User: How can a small binder grip helices that mix greasy methionines and leucines with charged and polar side chains? The target is a calponin-homology (CH) domain-containing protein from Bilateria.

Target: MEVNKTVLCESLIIWLQTFNTTAACKNAQDLTTGVAMAQALHQIDPTWFSESWQSRIKEDVGDNWRLKMNNLKKVLQMMVDYYNEVLAQQISDFPLPDLVQLAEHSDPVELGRLLQLILGCAVKCERKQEYVQIIMTLEESVQHVVMTAIQELMSREMMAQFGVEPLGDVELQLKKALEEMTELMAQKEELAQRCQELDIQIEL

Starting minibinder: SDEEEREALARFFEIAFGQSDALARNAERRDDLERMERIAGLMDQAHRLYIRAFGDDFSLPFLLFRNQKREFLRAIEERRQ

A model of the two together, with the target as the first chain:
Amino acid sequence: MEVNKTVLCESLIIWLQTFNTTAACKNAQDLTTGVAMAQALHQIDPTWFSESWQSRIKEDVGDNWRLKMNNLKKVLQMMVDYYNEVLAQQISDFPLPDLVQLAEHSDPVELGRLLQLILGCAVKCERKQEYVQIIMTLEESVQHVVMTAIQELMSREMMAQFGVEPLGDVELQLKKALEEMTELMAQKEELAQRCQELDIQIEL
Amino acid sequence: SDEEEREALARFFEIAFGQSDALARNAERRDDLERMERIAGLMDQAHRLYIRAFGDDFSLPFLLFRNQKREFLRAIEERRQ
């Protein structure tokens, strides 16, 4: 089921609002300056998205779309470099946002693409456990959209394993593996119960 | 060690979740409702086993799996109508 691009953008804005930004991030227009996104990236990985890098993002750009575009270019480029050099993940096949369309028209489709890349940084960075837990605090409908966006980013890494293989064998393998795990957990529980009984006998 | 056991268990579920998603996508592409319902049963079993093993300690692979399961169950319900 395909996610509506406007719903995606709205959900990712709600996700971005979980960061402690000083820049406004109420709507798409607020985010077109790039300032709030740069603040979020600094929180995600302050070693890479350093204060020095953040200082290059102009905070006072008003409605000047060319200044906004310059900020957005710096944000996008630093993220692309982060994916390639820190995350070791190639994103060349992922559609990169049209920054002119975003800066000039606050296009929610292009903003959503940019925010999706920031989301990918958050769930793959060193602090990923914290950001995964934050996603769980979101309203269920928003959480679903956010998780689907993460899945889209990661789908290329998984597709090669399950290409043209005969899936009948995979179904049987999965069924057997789940049955074996069920049995192993039952055995572990029974042994734990027996140990508890023996501990009680020793104390008496 | 307990850390090694926990990592091995996490890898087991990551593989099981991936297999269940591949099976689900294939069954849905073939419009095979009977197989879709069988795969949903396997996903439910994997879901319950994960909770039994990790409780509230939700990993990213589990969250992706749960989202995929929700979408798949919705697809089954749509085909029943």

Expert: It must cover the nonpolar patches without stranding polar groups away from water. Every structure and outcome here is a computed prediction, with no binding measured. Mutations are in the three-helix binder, and residues numbered above 100 are the target's. The parent is the best design so far.

User: N67, on helix 3, hydrogen-bonds to H144 and T148 and touches M147. Does N67H weaken or strengthen the grip?

Expert: Neither, the predicted grip is essentially unchanged. Histidine keeps those partners and adds a hydrogen bond to Q151, but contacts lost elsewhere may offset that.

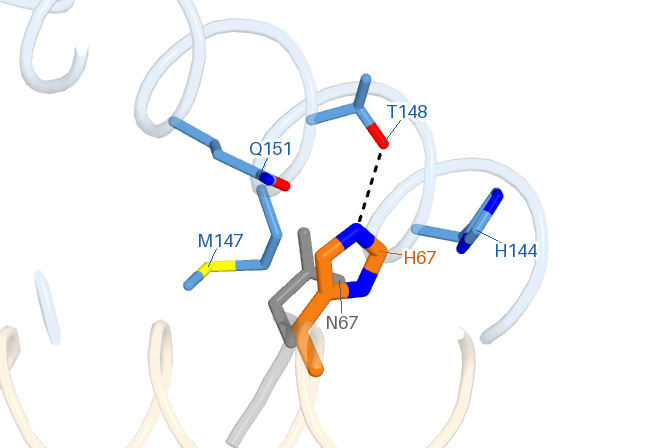
N67H beside H144, M147, T148 and Q151, with the old side chain gray, the new one orange and target residues blue. Here and below, any dashes link polar atoms that lie close in one sampled model; the text follows the consensus of the predictions, so the two can differ.

User: L9, on helix 1, rests against M181. Does L9Y retain, exceed or fall short of the parent's binding?

Expert: It retains it in the prediction. The ring also reaches M185, without evident benefit, so the starting design remains the parent.

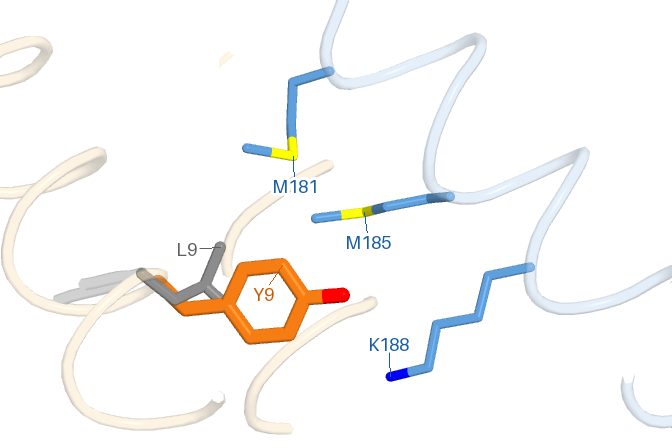
L9Y with target M181, M185 and K188.

User: F13 touches M185, A22 touches F162, R66 hydrogen-bonds to Q143, and E71 engages H144 and T148. Would F13N+A22S+R66D+E71Q be a gain or a loss?

Expert: A large predicted loss, with no reliable placement on the target. Stripping a greasy ring from M185 may contribute, but no mutation is isolated.

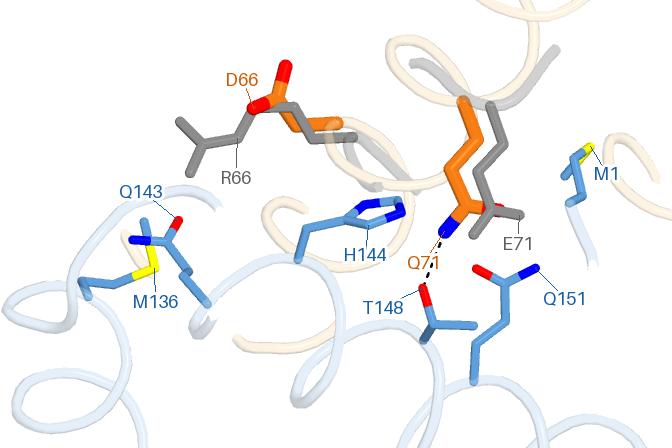
E71Q and R66D near target Q143, H144 and T148.

User: N26, on helix 1, touches L167. Would N26Q be a step backward?

Expert: No, computed binding stands still. The longer amide still meets L167, while binder R35 gains a salt bridge to E171 and L60 loses M154.

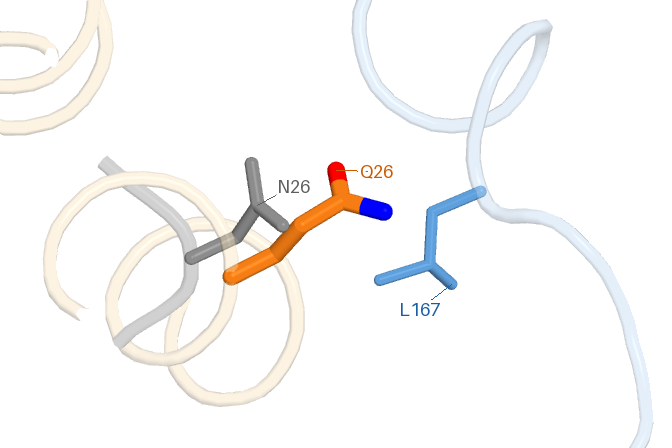
N26Q beside target L167.

User: Consider L9Y+D21F+N67H+Q68N. L9 and N67 sit as before, D21 on helix 1 has no steady partner, and Q68 touches Q151. Does it raise, lower or preserve binding?

Expert: It raises predicted binding and becomes the parent. F21 lies against Q151, and N68 hydrogen-bonds to it. Since L9Y and N67H are each neutral alone, a better fit around Q151 is a plausible explanation.

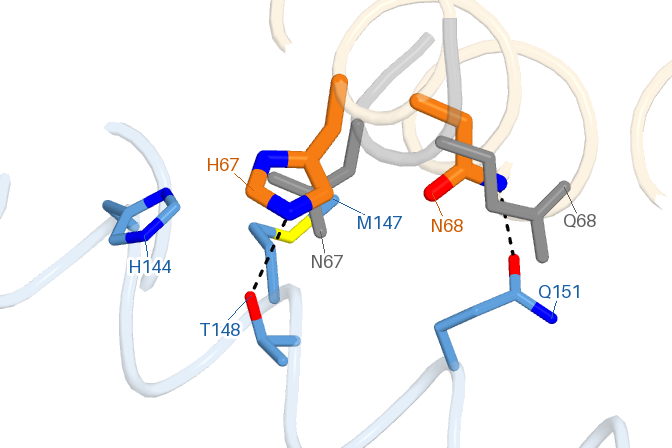
N67H and Q68N with target H144, M147, T148 and Q151.

User: F12 covers A177, L178 and M181; L23 meets V170 and E171; A46 meets L178; H67 hydrogen-bonds to T148. Does F12V+L23H+A46Y+H67M weaken or strengthen the grip?

Expert: It greatly weakens the modelled grip. V12 only grazes L174, Y46 meets L174, H23 shifts to L167 and the E165 backbone, and M67 loses the hydrogen bond. Shrinking one side chain while enlarging another probably disturbs the fit around L178.

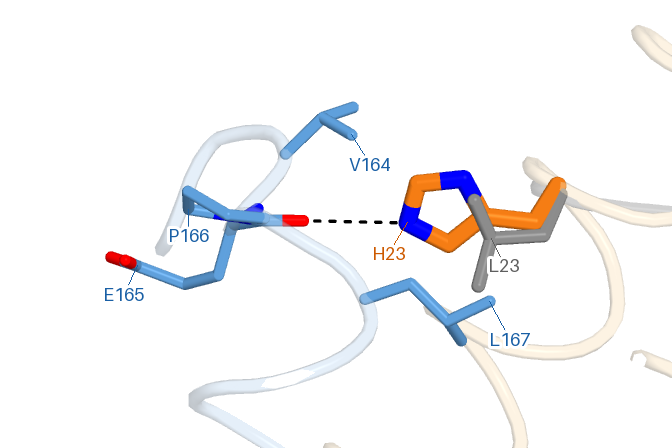
L23H near target E165 and L167, with the old binder overlaid on the new pose.

User: R30, on helix 1, has no steady target contact. Does R30E retain, exceed or fall short of the parent's binding?

Expert: It exceeds it in the prediction and is carried forward. E30 has no steady partner either, so contacts do not explain the gain. The charge reversal might help the binder's own fold.

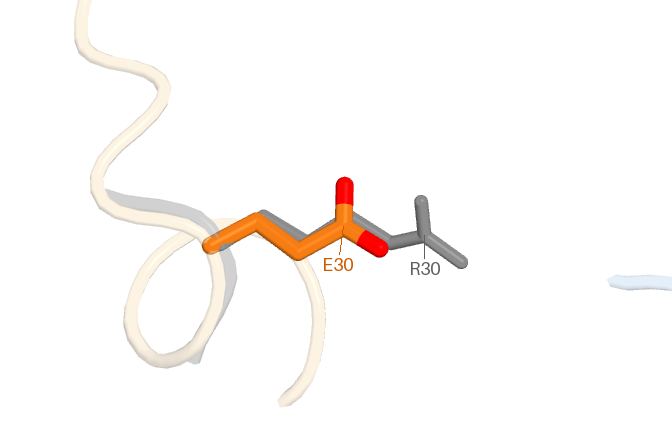
R30E, with no target residue close enough to draw.

User: Y9 spans M181 and M185, S20 grazes L174, F21 touches Q151, and R29 has no lasting partner. Is Y9T+S20L+F21D+R29E a gain or a loss?

Expert: A large computed loss. L20 settles against L174, but T9, D21 and E29 make no steady contact. Removing both rings likely uncovers more than the leucine covers.

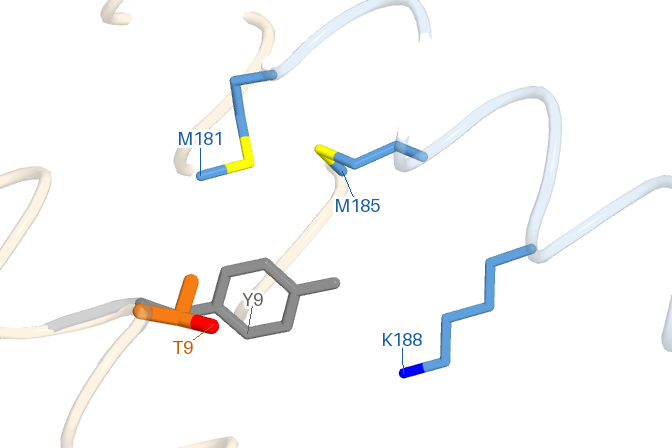
Y9T with target M181, M185 and K188.

User: L49, on helix 2, nestles among L178, M181, T182 and M185. R52 touches M185, L60 meets V123 and V132, and E71 meets H144. Would L49F+R52Q+L60Q+E71P be a step backward?

Expert: Yes, predicted binding worsens sharply, and no dependable complex emerges. Phenylalanine could crowd its site, glutamine suits the valines poorly, and proline could disrupt helix 3.

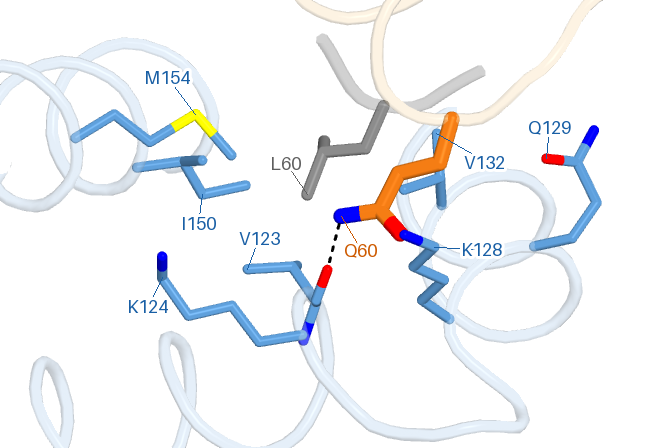
L60Q near target V123, V132, I150 and M154.

User: Consider D56N, at a loop position with no steady target contact. Does it raise, lower or preserve binding?

Expert: It preserves predicted binding, and the parent stays. N56 also finds no partner, so this charge seems to matter little.

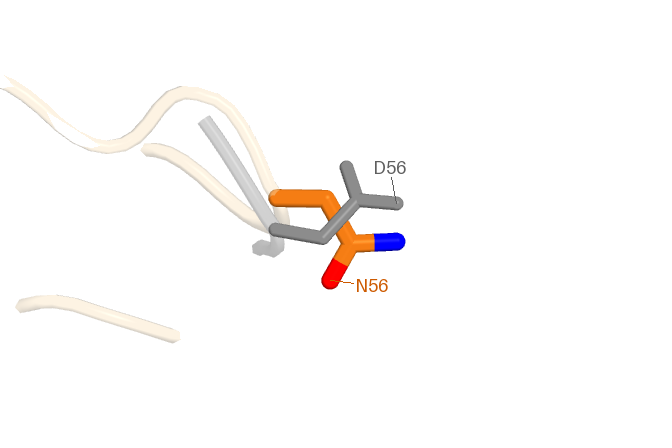
D56N, with no target residue within drawing range.

User: F21 touches Q151 and N26 touches L167, while G18 and F72 lack steady partners. Does G18K+F21Y+N26Q+F72L weaken or strengthen the grip?

Expert: It strengthens the modelled grip, giving a new parent. K18 reaches M158, Y21 and Q26 keep their partners, and L72 stays out of contact. Binder R35 and I39 engage E171. Lysine's hydrocarbon stem may help by covering methionine, and replacing glycine may steady helix 1, though neither is tested separately.

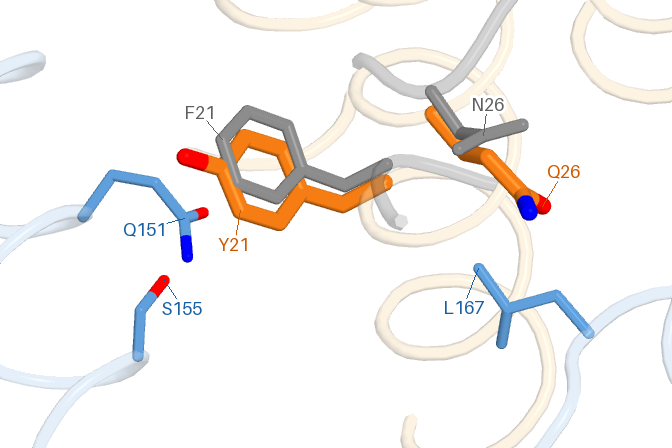
F21Y and N26Q with target Q151, S155 and L167.

User: Y9 spans M181 and M185, S20 brushes L174, Y21 meets Q151, and Q26 meets L167. Does Y9L+S20A+Y21D+Q26H retain, exceed or fall short of the parent's binding?

Expert: It falls far short in the prediction. A20 and H26 keep similar contacts, L9 loses M185, and D21 leaves Q151. Leucine and tyrosine are earlier interchangeable at position 9, so suspicion falls on losing the ring at 21.

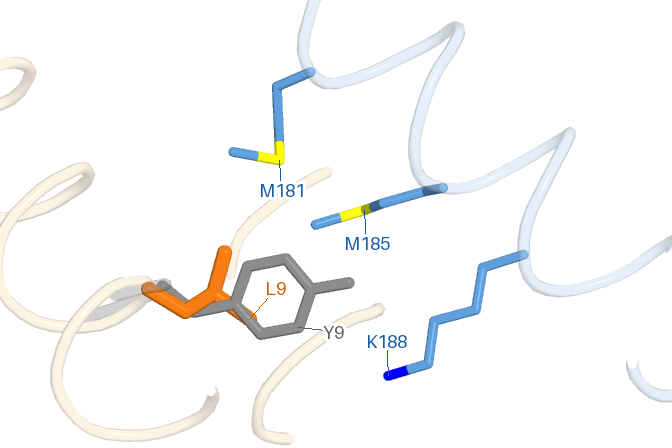
Y9L with target M181, M185 and K188.

User: K18 touches M158, Y21 touches Q151, and R25 grazes the target's M1. Q45 meets L178 and hydrogen-bonds to T182. Is K18F+Y21D+R25E+Q45L a gain or a loss?

Expert: A large predicted loss. F18 touches S155 and M158, E25 has no steady partner, and L45 keeps L178 but cannot bond to T182. D21 hydrogen-bonds to Q151, yet binder L64 and N68 stop nestling against that residue. This again suggests aspartate is a poor substitute for a ring.

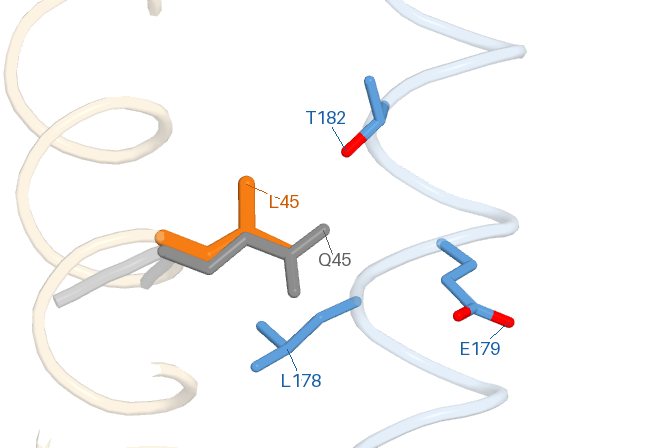
Q45L with target L178, E179 and T182.

User: F12, F13 and L49 together cover the stretch from A177 to M185, while L64 meets M147, I150 and Q151. Would F12E+F13L+L49T+L64K be a step backward?

Expert: Yes, predicted binding is far worse, with no trustworthy docking arrangement. Placing charges against both greasy patches probably costs too much lost hydration.

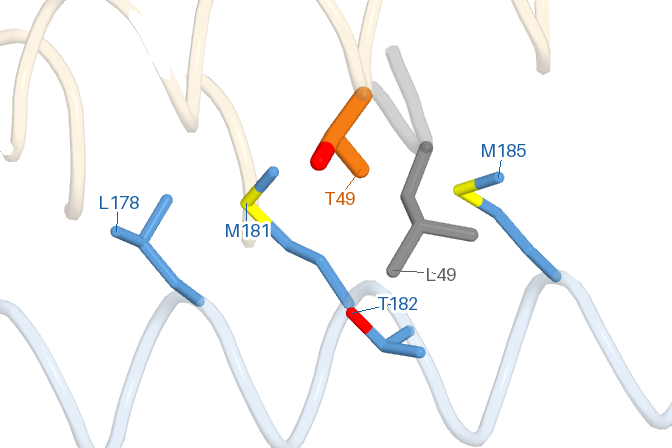
L49T with target L178, M181, T182 and M185.

User: Consider R52I. R52 leans on M185 and forms a salt bridge with E189. Does it raise, lower or preserve binding?

Expert: It preserves computed binding, and the parent stays. Isoleucine keeps M185 without the salt bridge, which therefore looks dispensable.

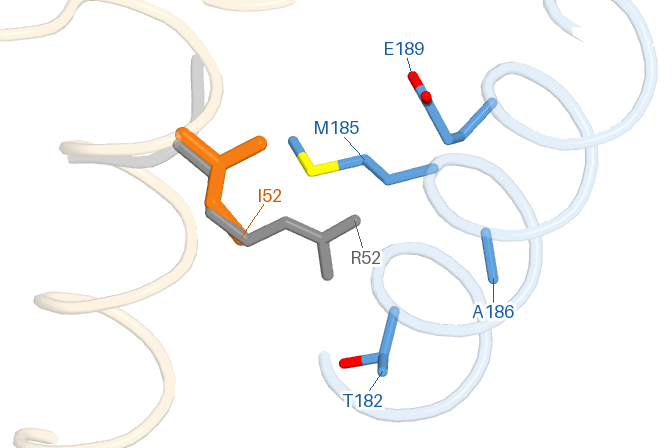
R52I with target T182, M185, A186 and E189.

User: F12 covers A177, L178 and M181; L42 meets L174, K175 and L178; A53 grazes M185; L60 meets V123 and V132. Does F12V+L42M+A53G+L60V weaken or strengthen the grip?

Expert: It weakens the predicted grip. M42 adds E171, but V12 loses M181, G53 has no steady contact, and V60 trades V123 for Q129. Smaller side chains probably leave the greasy patches less well covered.

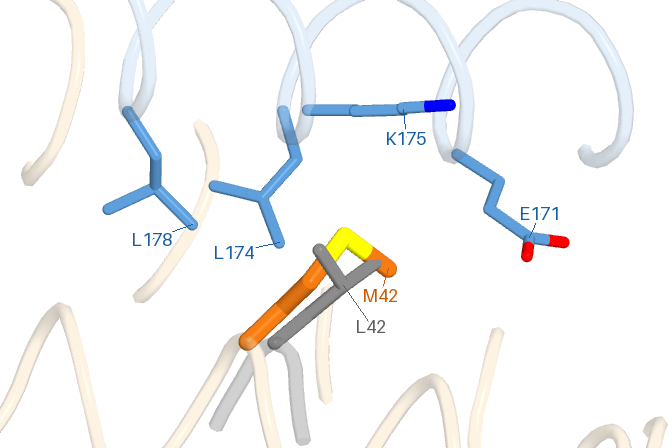
L42M with target E171, L174, K175 and L178.

User: Which design is best overall, and what does this target want?

Expert: The best carries L9Y+G18K+D21Y+N26Q+R30E+N67H+Q68N+F72L. It is predicted to bind far better than the start, with a confidently modelled interface.

Final sequence: SDEEEREAYARFFEIAFKQSYALARQAEREDDLERMERIAGLMDQAHRLYIRAFGDDFSLPFLLFRHNKRELLRAIEERRQ

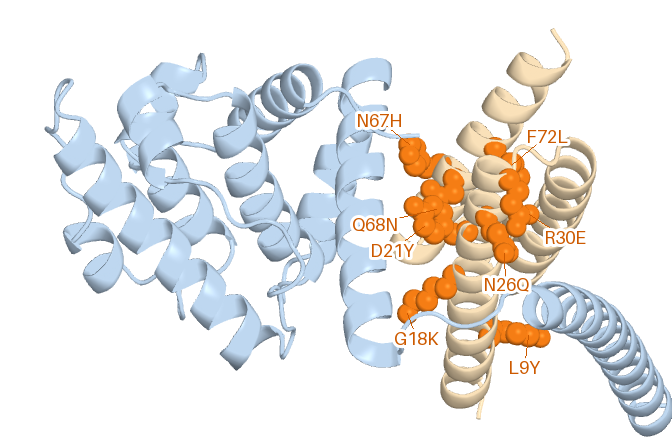
The final complex, with the target pale blue, the binder pale orange and side chains that differ from the start as orange spheres.

The predictions favor nonpolar coverage of two regions. Binder F12, F13, L23, L42, A46 and L49, with leucine or tyrosine at 9, line the target helix from L167 to M185. Binder L60, L63 and L64 cover V123, V132, M136, M147 and I150.

Around Q151, they favor an aromatic ring at 21 with asparagine at 68, while lysine at 18 reaches M158. Hydrogen bonds come from Q45 to T182 and from asparagine or histidine at 67 to T148, and R35 and R38 pair with E171. Glutamate at 30 helps without steady contact, whereas the charges at 52 and 56 appear optional.

The predictions argue against returning to aspartate at 21, shrinking F12, or putting polar or charged groups on the greasy patches. These warnings come from combined mutations, so each position's share remains uncertain.